# Mutational analysis of a minibinder against a fungal eIF4E-like protein

The starting design was a 64-residue, three-helix minibinder that lay against its target mainly through helix 2. The target was an Ascomycota protein, or possibly one domain of it, annotated as similar to eukaryotic translation initiation factor 4E type 3-A. All structures and binding outcomes described here come from computational prediction rather than measurement.

Target sequence: MSATPIDTKIPQVTATVTSPSVDSPDGSKRAELRMTMLKKLRPYPLSHEWEFWHEKDDPDADLVKWDDRLTKTADINTVQSFWQVFNNTPFVGLPIKYSMHLFKKDVKPLWEDPFNVNGGAWTFRVPKDKGLDFWREILMMAIGEILQEVVHVKKGIVRFNSYLIQVWTKDATNEASRQAVLQRIKESLPAELSAPTEGERAFYKKHTDHKGYTAKPTAA

Starting design: MEETAKSLLKDLDKALKSEGEDRNEVIYRILKKTYKLQREVIENIDDPEMREIAKEFLRNKIGY

A model of the two together, with the target as the first chain:
Amino acid sequence: MSATPIDTKIPQVTATVTSPSVDSPDGSKRAELRMTMLKKLRPYPLSHEWEFWHEKDDPDADLVKWDDRLTKTADINTVQSFWQVFNNTPFVGLPIKYSMHLFKKDVKPLWEDPFNVNGGAWTFRVPKDKGLDFWREILMMAIGEILQEVVHVKKGIVRFNSYLIQVWTKDATNEASRQAVLQRIKESLPAELSAPTEGERAFYKKHTDHKGYTAKPTAA
Amino acid sequence: MEETAKSLLKDLDKALKSEGEDRNEVIYRILKKTYKLQREVIENIDDPEMREIAKEFLRNKIGY
Repeated sequence: MSATPIDTKIPQVTATVTSPSVDSPDGSKRAELRMTMLKKLRPYPLSHEWEFWHEKDDPDADLVKWDDRLTKTADINTVQSFWQVFNNTPFVGLPIKYSMHLFKKDVKPLWEDPFNVNGGAWTFRVPKDKGLDFWREILMMAIGEILQEVVHVKKGIVRFNSYLIQVWTKDATNEASRQAVLQRIKESLPAELSAPTEGERAFYKKHTDHKGYTAKPTAA
Repeated sequence: MEETAKSLLKDLDKALKSEGEDRNEVIYRILKKTYKLQREVIENIDDPEMREIAKEFLRNKIGY
């Protein structure tokens, strides 16, 4: 089987970017430097591995059926693999009934997981035109692990021209911990993205206070 | 832009020497600077056709 002769016909095309441009050399050279830097970045490991999952919105949600609603879409463990996944995920135009999750490997994105059972979430109501930018910032904070004991973030479906973006925290009864997460988010966001963290646009809710929560009687 | 690239290289070196919460701060800065570089590549291309080529490259290559 001759598998290789056809592949040698690929033309060797020098990018036009190598052509001399005496009129604006700084512009072309700056673009080349930026591309060279991005190409030469070694894989840089994150502190932990993370998984992207998407969730089908199920109006008859049942915690015992979580594996029917969730599909893993990617693993990330480096700065580069994060950007490869993020840049190739069509966050705009997702089906109206799908949510996106990022969580630390080995943690289930469910209320009954031991890490989440006593937890809750900050929810931010983000206008649709800021939703992707806000989501990107939250993702970077999560995988950079600058948010105290946050292992799970979620971008909900678009409702009323807004996204509900959630940051899950471990202990809903620990108000200092909840506030530390909120304050770090406020400190880290660009000013133009800070509005969703203010007033009634940001709220905290225990997982056990959700309408759909049905804890199995474990007190037996 | 050249300052962003030099600052990123400095952070990469610092991350190799850091642990715990200090390393997390450096990783976070690296994430932000790599985003800034991607944006600056796109914003500094005037030709619309070349700009679209660069966007496609960033989608397909930046994550290796």

In the starting model, binder I27, Y28, I30, L31 and Y35 covered a largely hydrophobic target surface that included Y44, V79, F82, W83 and M140. Around this patch, binder N24 hydrogen-bonded to target S47, binder E25 paired with target R184, and binder Q38 hydrogen-bonded to target N87. Helix 1 touched target Y44, while helix 3 reached target L38, N87 and N88. Each variant was built on the current lead, the best design up to that point, and compared with it.

## 1. I42K

The I42K variant was predicted to interact far more strongly than the starting design. Neither side chain at this helix 2 position made a lasting contact with the target, but the binder shifted its pose. In helix 1, E2 gained a salt bridge to target R30, L9 met target T36, and L12 met target K40. Binder A15 and R23 left target Y44, and R23 lost its hydrogen bond to target S47. The benefit probably came from this repositioning, although the contacts did not show why lysine caused it. I42K became the current lead.

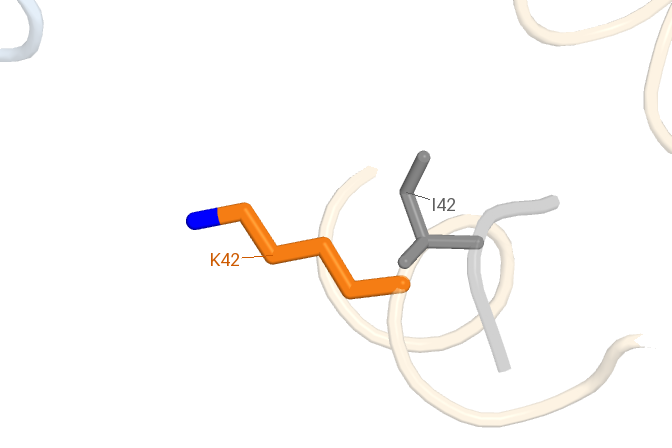
I42K with the old binder laid onto the new pose, the old side chain gray and the new one orange; target residues, blue in the close-ups, are too distant to appear here. The close-ups each come from a single predicted structure, whose polar contacts are dashed; the description keeps to bonds found in a majority of the models.

## 2. G63N

With G63N, predicted affinity was maintained. The glycine, in the binder's C-terminal loop, had made a backbone hydrogen bond to target N87, whereas asparagine had no regular partner. Binder K61 also lost touch with target L41. These peripheral contacts appeared dispensable, and the current lead was kept.

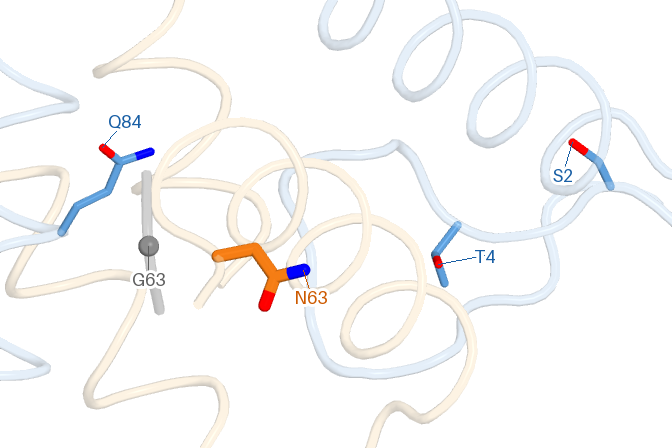
G63N with target S2, T4 and Q84.

## 3. Q38M

For Q38M, modelled binding probably remained unchanged. This helix 2 position exchanged a hydrogen bond to target N87 for nonpolar contact with target W83. Methionine is flexible and sits well against aromatic rings, so the new contact may have offset the lost one. The mutation was not carried forward.

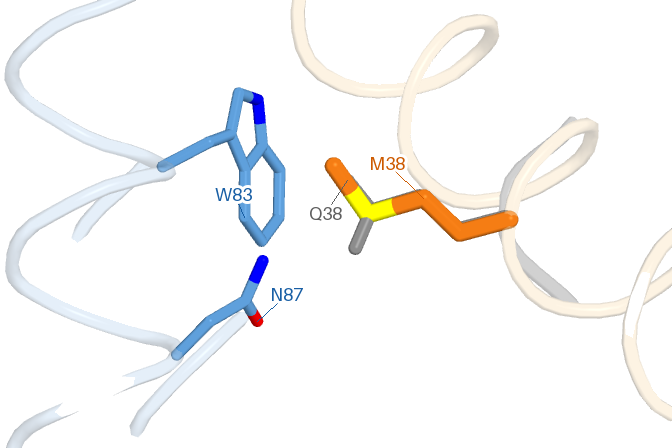
Q38M with target W83 and N87.

## 4. R59E/N60K

For predicted binding, R59E/N60K was beneficial. In helix 3, position 59 had no persistent target contact before or after the change. K60, unlike the original asparagine, rested against target L41, though it also brought a positive charge close to target R34. The aliphatic part of lysine may have contributed more than the repulsion cost, but neither mutation was tested alone. Both entered the current lead.

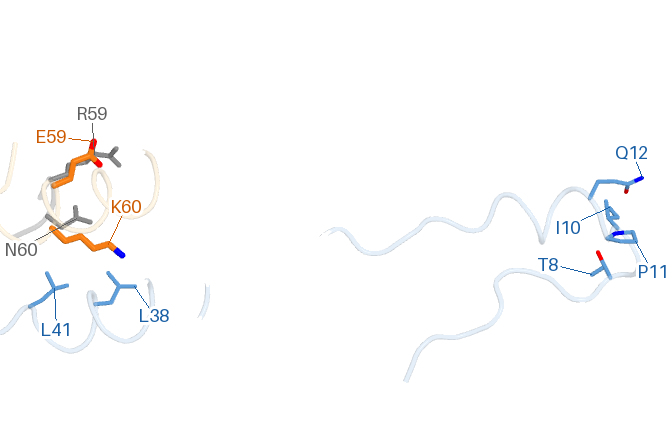
R59E/N60K with target residues including I10, P11, L38 and L41.

## 5. L12I/E49L

L12I/E49L seemed to hurt binding in the prediction. In helix 1, isoleucine kept the leucine's contacts with target K40 and Y44. In helix 3, L49 still touched target R30 but could not form the glutamate's salt bridge. Binder L16 also lost target Y44, and binder I27 lost target V79. The missing charge pair was a plausible cause, but the β-branched isoleucine could also have disturbed helix 1. Neither mutation was retained.

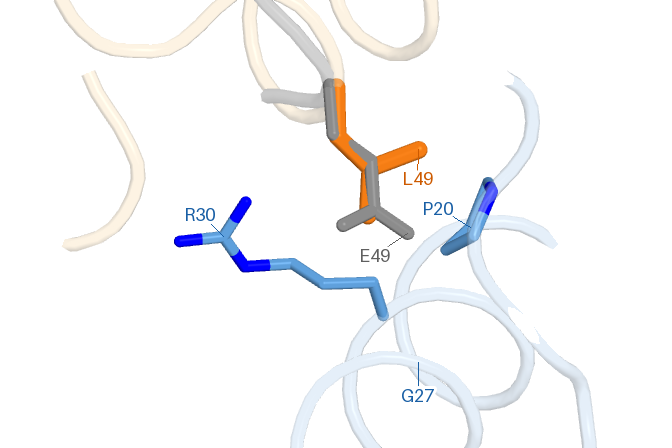
E49L with target P20, G27 and R30.

## 6. F57K

The interaction computed for F57K was far weaker than that of the current lead. From helix 3, the phenylalanine had lain against target M37 and L41, and lysine engaged neither. The pose shifted, breaking the salt bridges from binder E2 and D13 to target R30 and K40 and separating binder L9 from target T36. Helix 2 recovered some starting contacts, including the hydrogen bond from T34 to target W83. F57 thus appeared to be a hydrophobic anchor that a charged side chain could not replace, and it was kept.

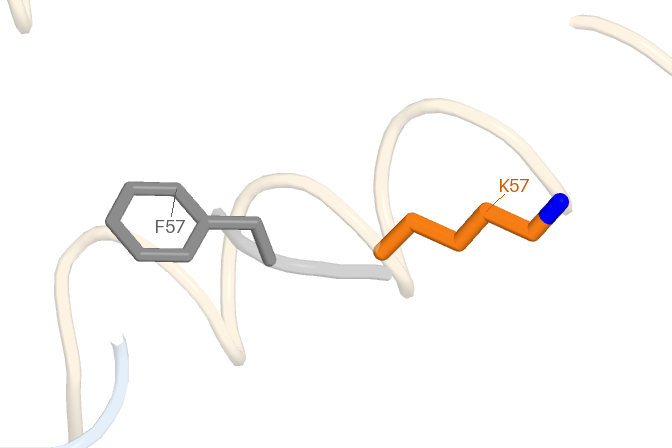
F57K with the old binder laid onto the new pose and no target residue near enough to be drawn.

## 7. E56R

Predicted affinity worsened with E56R. The helix 3 glutamate had formed a salt bridge with target R34 and touched target L38, and arginine did neither. Binder I53 gained contact with target M37 and binder K60 moved away from target R34, but binder L16 lost target Y44. Reversing the charge opposite a basic residue was the likely cause of the decline, and E56 stayed.

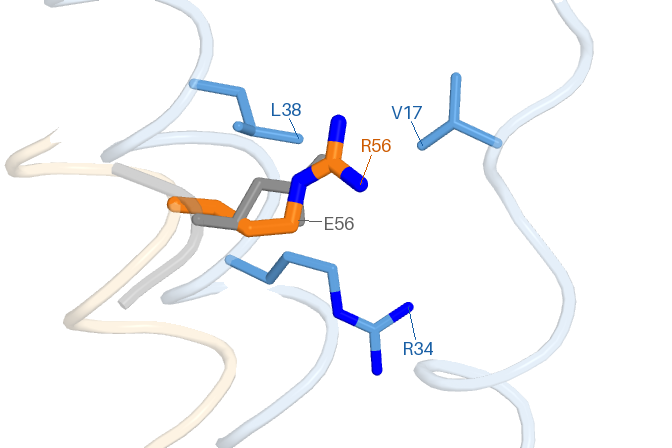
E56R with target V17, R34 and L38.

## 8. R23L

For R23L, modelled binding probably deteriorated. Early in helix 2, the arginine had hydrogen-bonded to the backbone of target P45. Leucine is shorter, has no side-chain donor and found no substitute contact. Binder I27 also moved from target V79 to L46. The result suggested that this target loop was better served by a long polar side chain, and the variant was discarded.

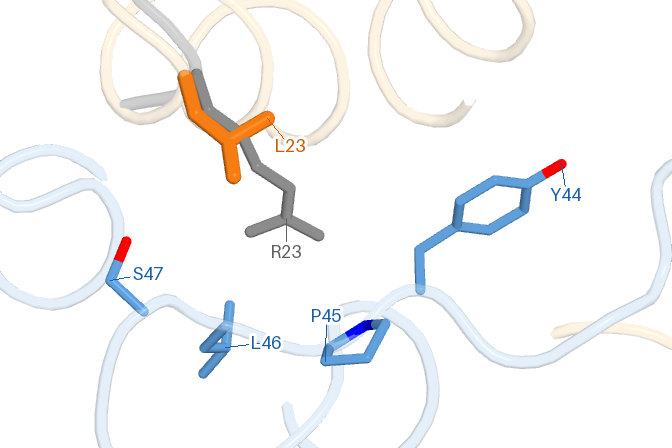
R23L with target Y44, P45, L46 and S47.

## 9. I30P

I30P was strongly detrimental to predicted binding. The isoleucine had contacted target V79, whereas proline met target Y44 in a shifted pose. Binder V26 gained a backbone hydrogen bond to target Y44, and binder I27 reached target L46 and G144, but the helix 1 salt bridges to target R30 and K40 were lost. Proline lacks the amide hydrogen needed within a helix, so it may have distorted helix 2 as well as removing a hydrophobic contact. The current lead stood.

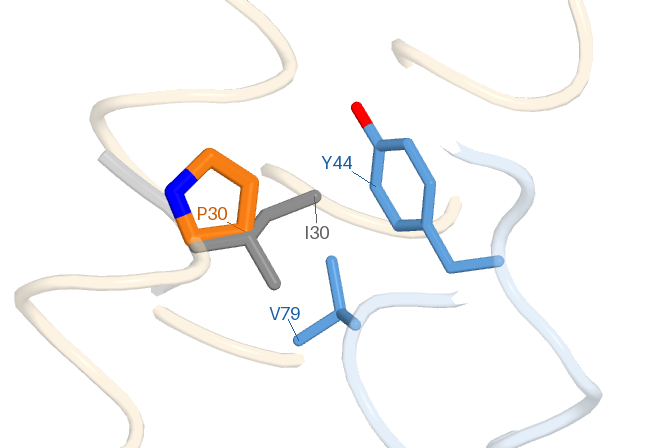
I30P with target Y44 and V79.

## 10. A54I

A54I seemed to make no difference to computed binding. In helix 3, alanine had only grazed target M37, and isoleucine made fuller contact. The added bulk was accommodated without evident benefit, perhaps because binder F57 already covered that methionine. The mutation was not adopted.

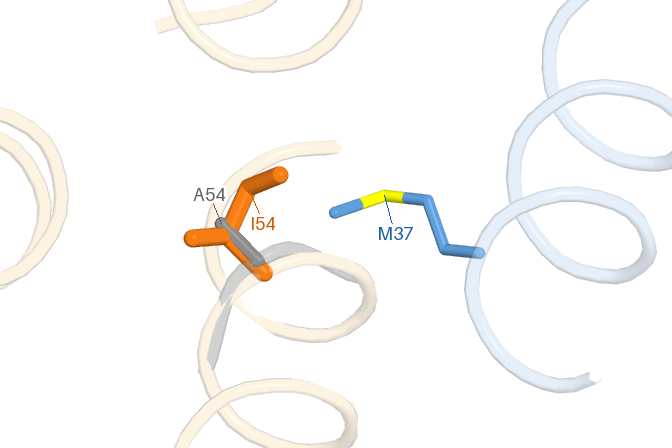
A54I with target M37.

## 11. Q38L

The Q38L variant was predicted to lose strength against the current lead. Like methionine at this helix 2 position, leucine gave up the hydrogen bond to target N87, but it gained no stable contact with target W83. Together, the two variants suggested that the bond could be spared only if another interaction replaced it, which the shorter, branched leucine did not provide. Q38 was retained.

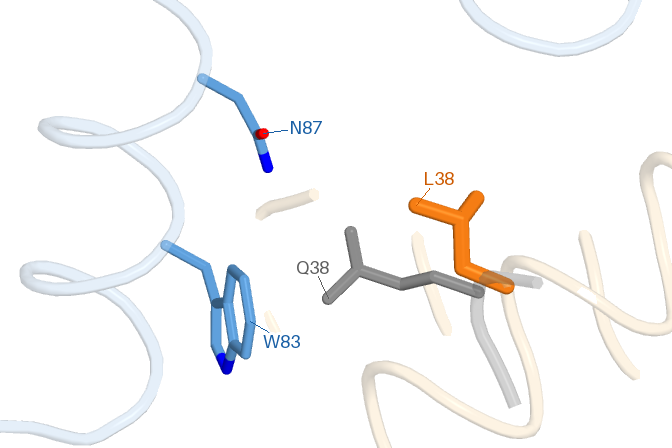
Q38L with target W83 and N87.

## 12. D13Q

With D13Q, computed affinity declined. The helix 1 aspartate had formed a salt bridge with target K40, while neutral glutamine made no consistent contact. Binder L9, K60 and K61 also lost target K40, L41 and Q80, respectively. New contacts from binder A15 to target Y44 and from binder K61 to target L38 apparently did not compensate. The charge pair may have helped to seat the binder along this target helix, and D13 was kept.

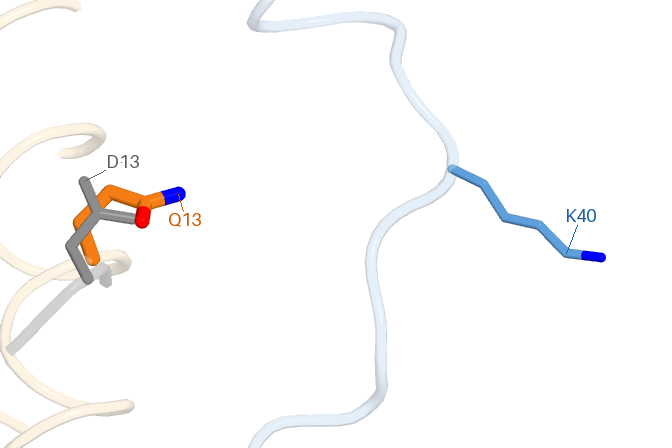
D13Q with target K40.

## 13. I62T

For I62T, binding was expected to persist at about the same level. At the end of helix 3, threonine preserved the contact with target W83 and added backbone hydrogen bonds involving target Q84 and N87. Such bonds may yield little at an interface edge, where water competes for the same groups. The current lead was unchanged.

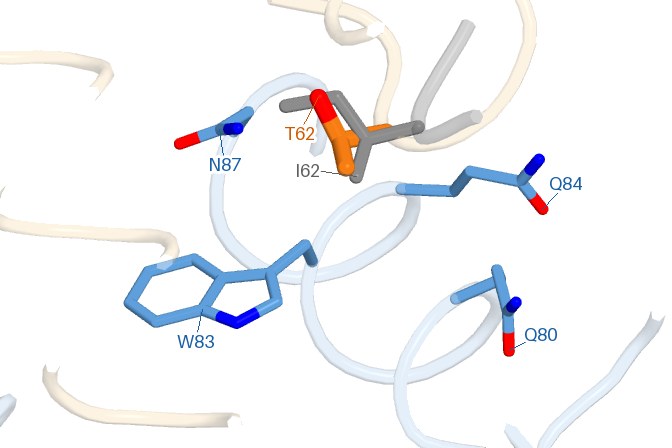
I62T with target Q80, W83, Q84 and N87.

## 14. K61F

In terms of modelled binding, K61F was beneficial. The helix 3 lysine had touched target L41 and Q80. Phenylalanine kept those contacts and extended to target Y44 and V79, while binder K60 was no longer close to the like charge of target R34. The ring probably suited this largely nonpolar site, which adjoined the surface bound by helix 2. K61F joined the current lead.

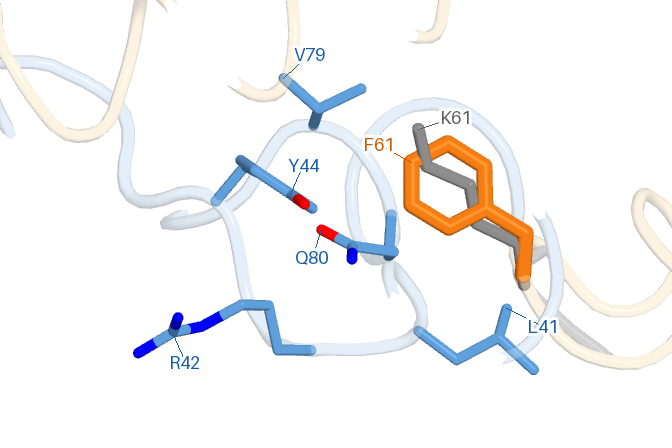
K61F with target L41, R42, Y44, V79 and Q80.

## 15. K6N/F61D

K6N/F61D appeared not to affect predicted binding. Position 6 in helix 1 only brushed target L33 with either side chain. D61 lost the ring's contacts with target Y44 and V79, but still touched target L41 and Q80 and added a hydrogen bond to the latter. Binder K60 again approached target R34, and binder L16 lost target R42. The hydrogen bond may have compensated, although an effect of K6N could not be excluded. An aromatic residue therefore did not seem essential at position 61. Neither mutation was carried forward.

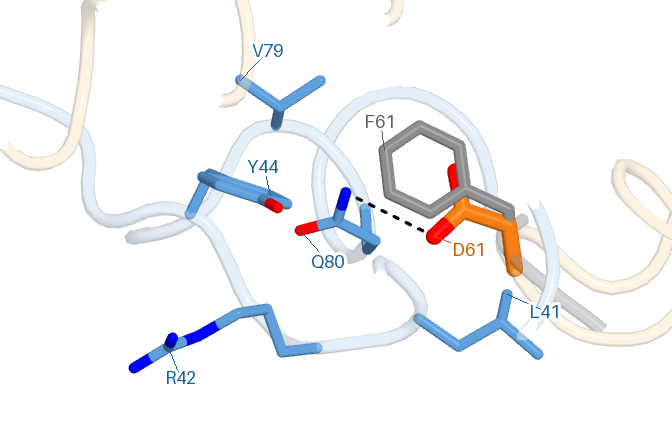
F61D with target L41, R42, Y44, V79 and Q80.

## 16. L9V

The L9V variant kept the predicted strength of the current lead. In helix 1, the smaller valine lost target T36 but held target M37 and K40. Binder K6 and D13 made additional contact with target L33 and K40, respectively, which may have balanced the loss. The mutation was not adopted.

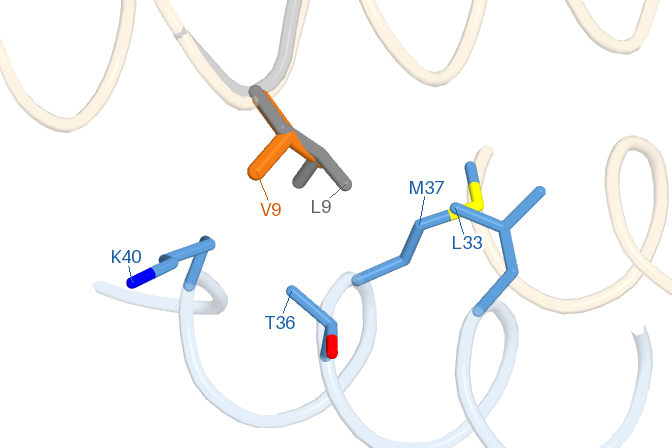
L9V with target L33, T36, M37 and K40.

## Final design and requirements of the target

The best design overall carried I42K/R59E/N60K/K61F. It was predicted to bind far better than the starting design, with a confidently modelled interface.

Final design: MEETAKSLLKDLDKALKSEGEDRNEVIYRILKKTYKLQREVKENIDDPEMREIAKEFLEKFIGY

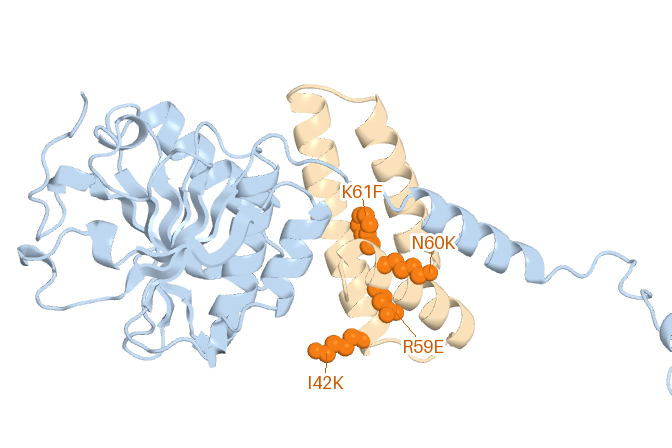
The final complex, with the target in pale blue, the binder in pale orange and the side chains that differ from the start as orange spheres.

The predictions favored an unbroken helix 2 with nonpolar and aromatic side chains across the target's central patch. Binder I27 and I30 met target V79, L31 reached target F82, W83 and M140, Y28 covered target M140, M141 and I146, and Y35 engaged target W83 and R136. Of these, only position 30 was mutated. At the rim, the models preferred a hydrogen-bond donor at binder position 23 for the target P45 backbone, and glutamine or methionine at position 38.

Helices 1 and 3 flanked a target helix bearing both hydrophobic and basic residues. Here the predictions favored a large hydrophobic residue at binder position 57 against target M37 and L41, and acidic residues at positions 13 and 56 opposite target K40 and R34. The support for E49 opposite target R30, and for E59/K60, came only from paired mutations. At position 61, phenylalanine outperformed lysine, while aspartate matched phenylalanine when combined with K6N. Lysine was strongly preferred to isoleucine at position 42, apparently through its effect on the pose.

The changes to avoid, according to these models, were proline within helix 2, lysine in place of the F57 anchor, leucine at positions 23 or 38, and neutralizing or reversing the charges facing the basic target helix. Extra bulk at position 54 and extra backbone hydrogen bonds at the binder's C-terminus brought no predicted gain.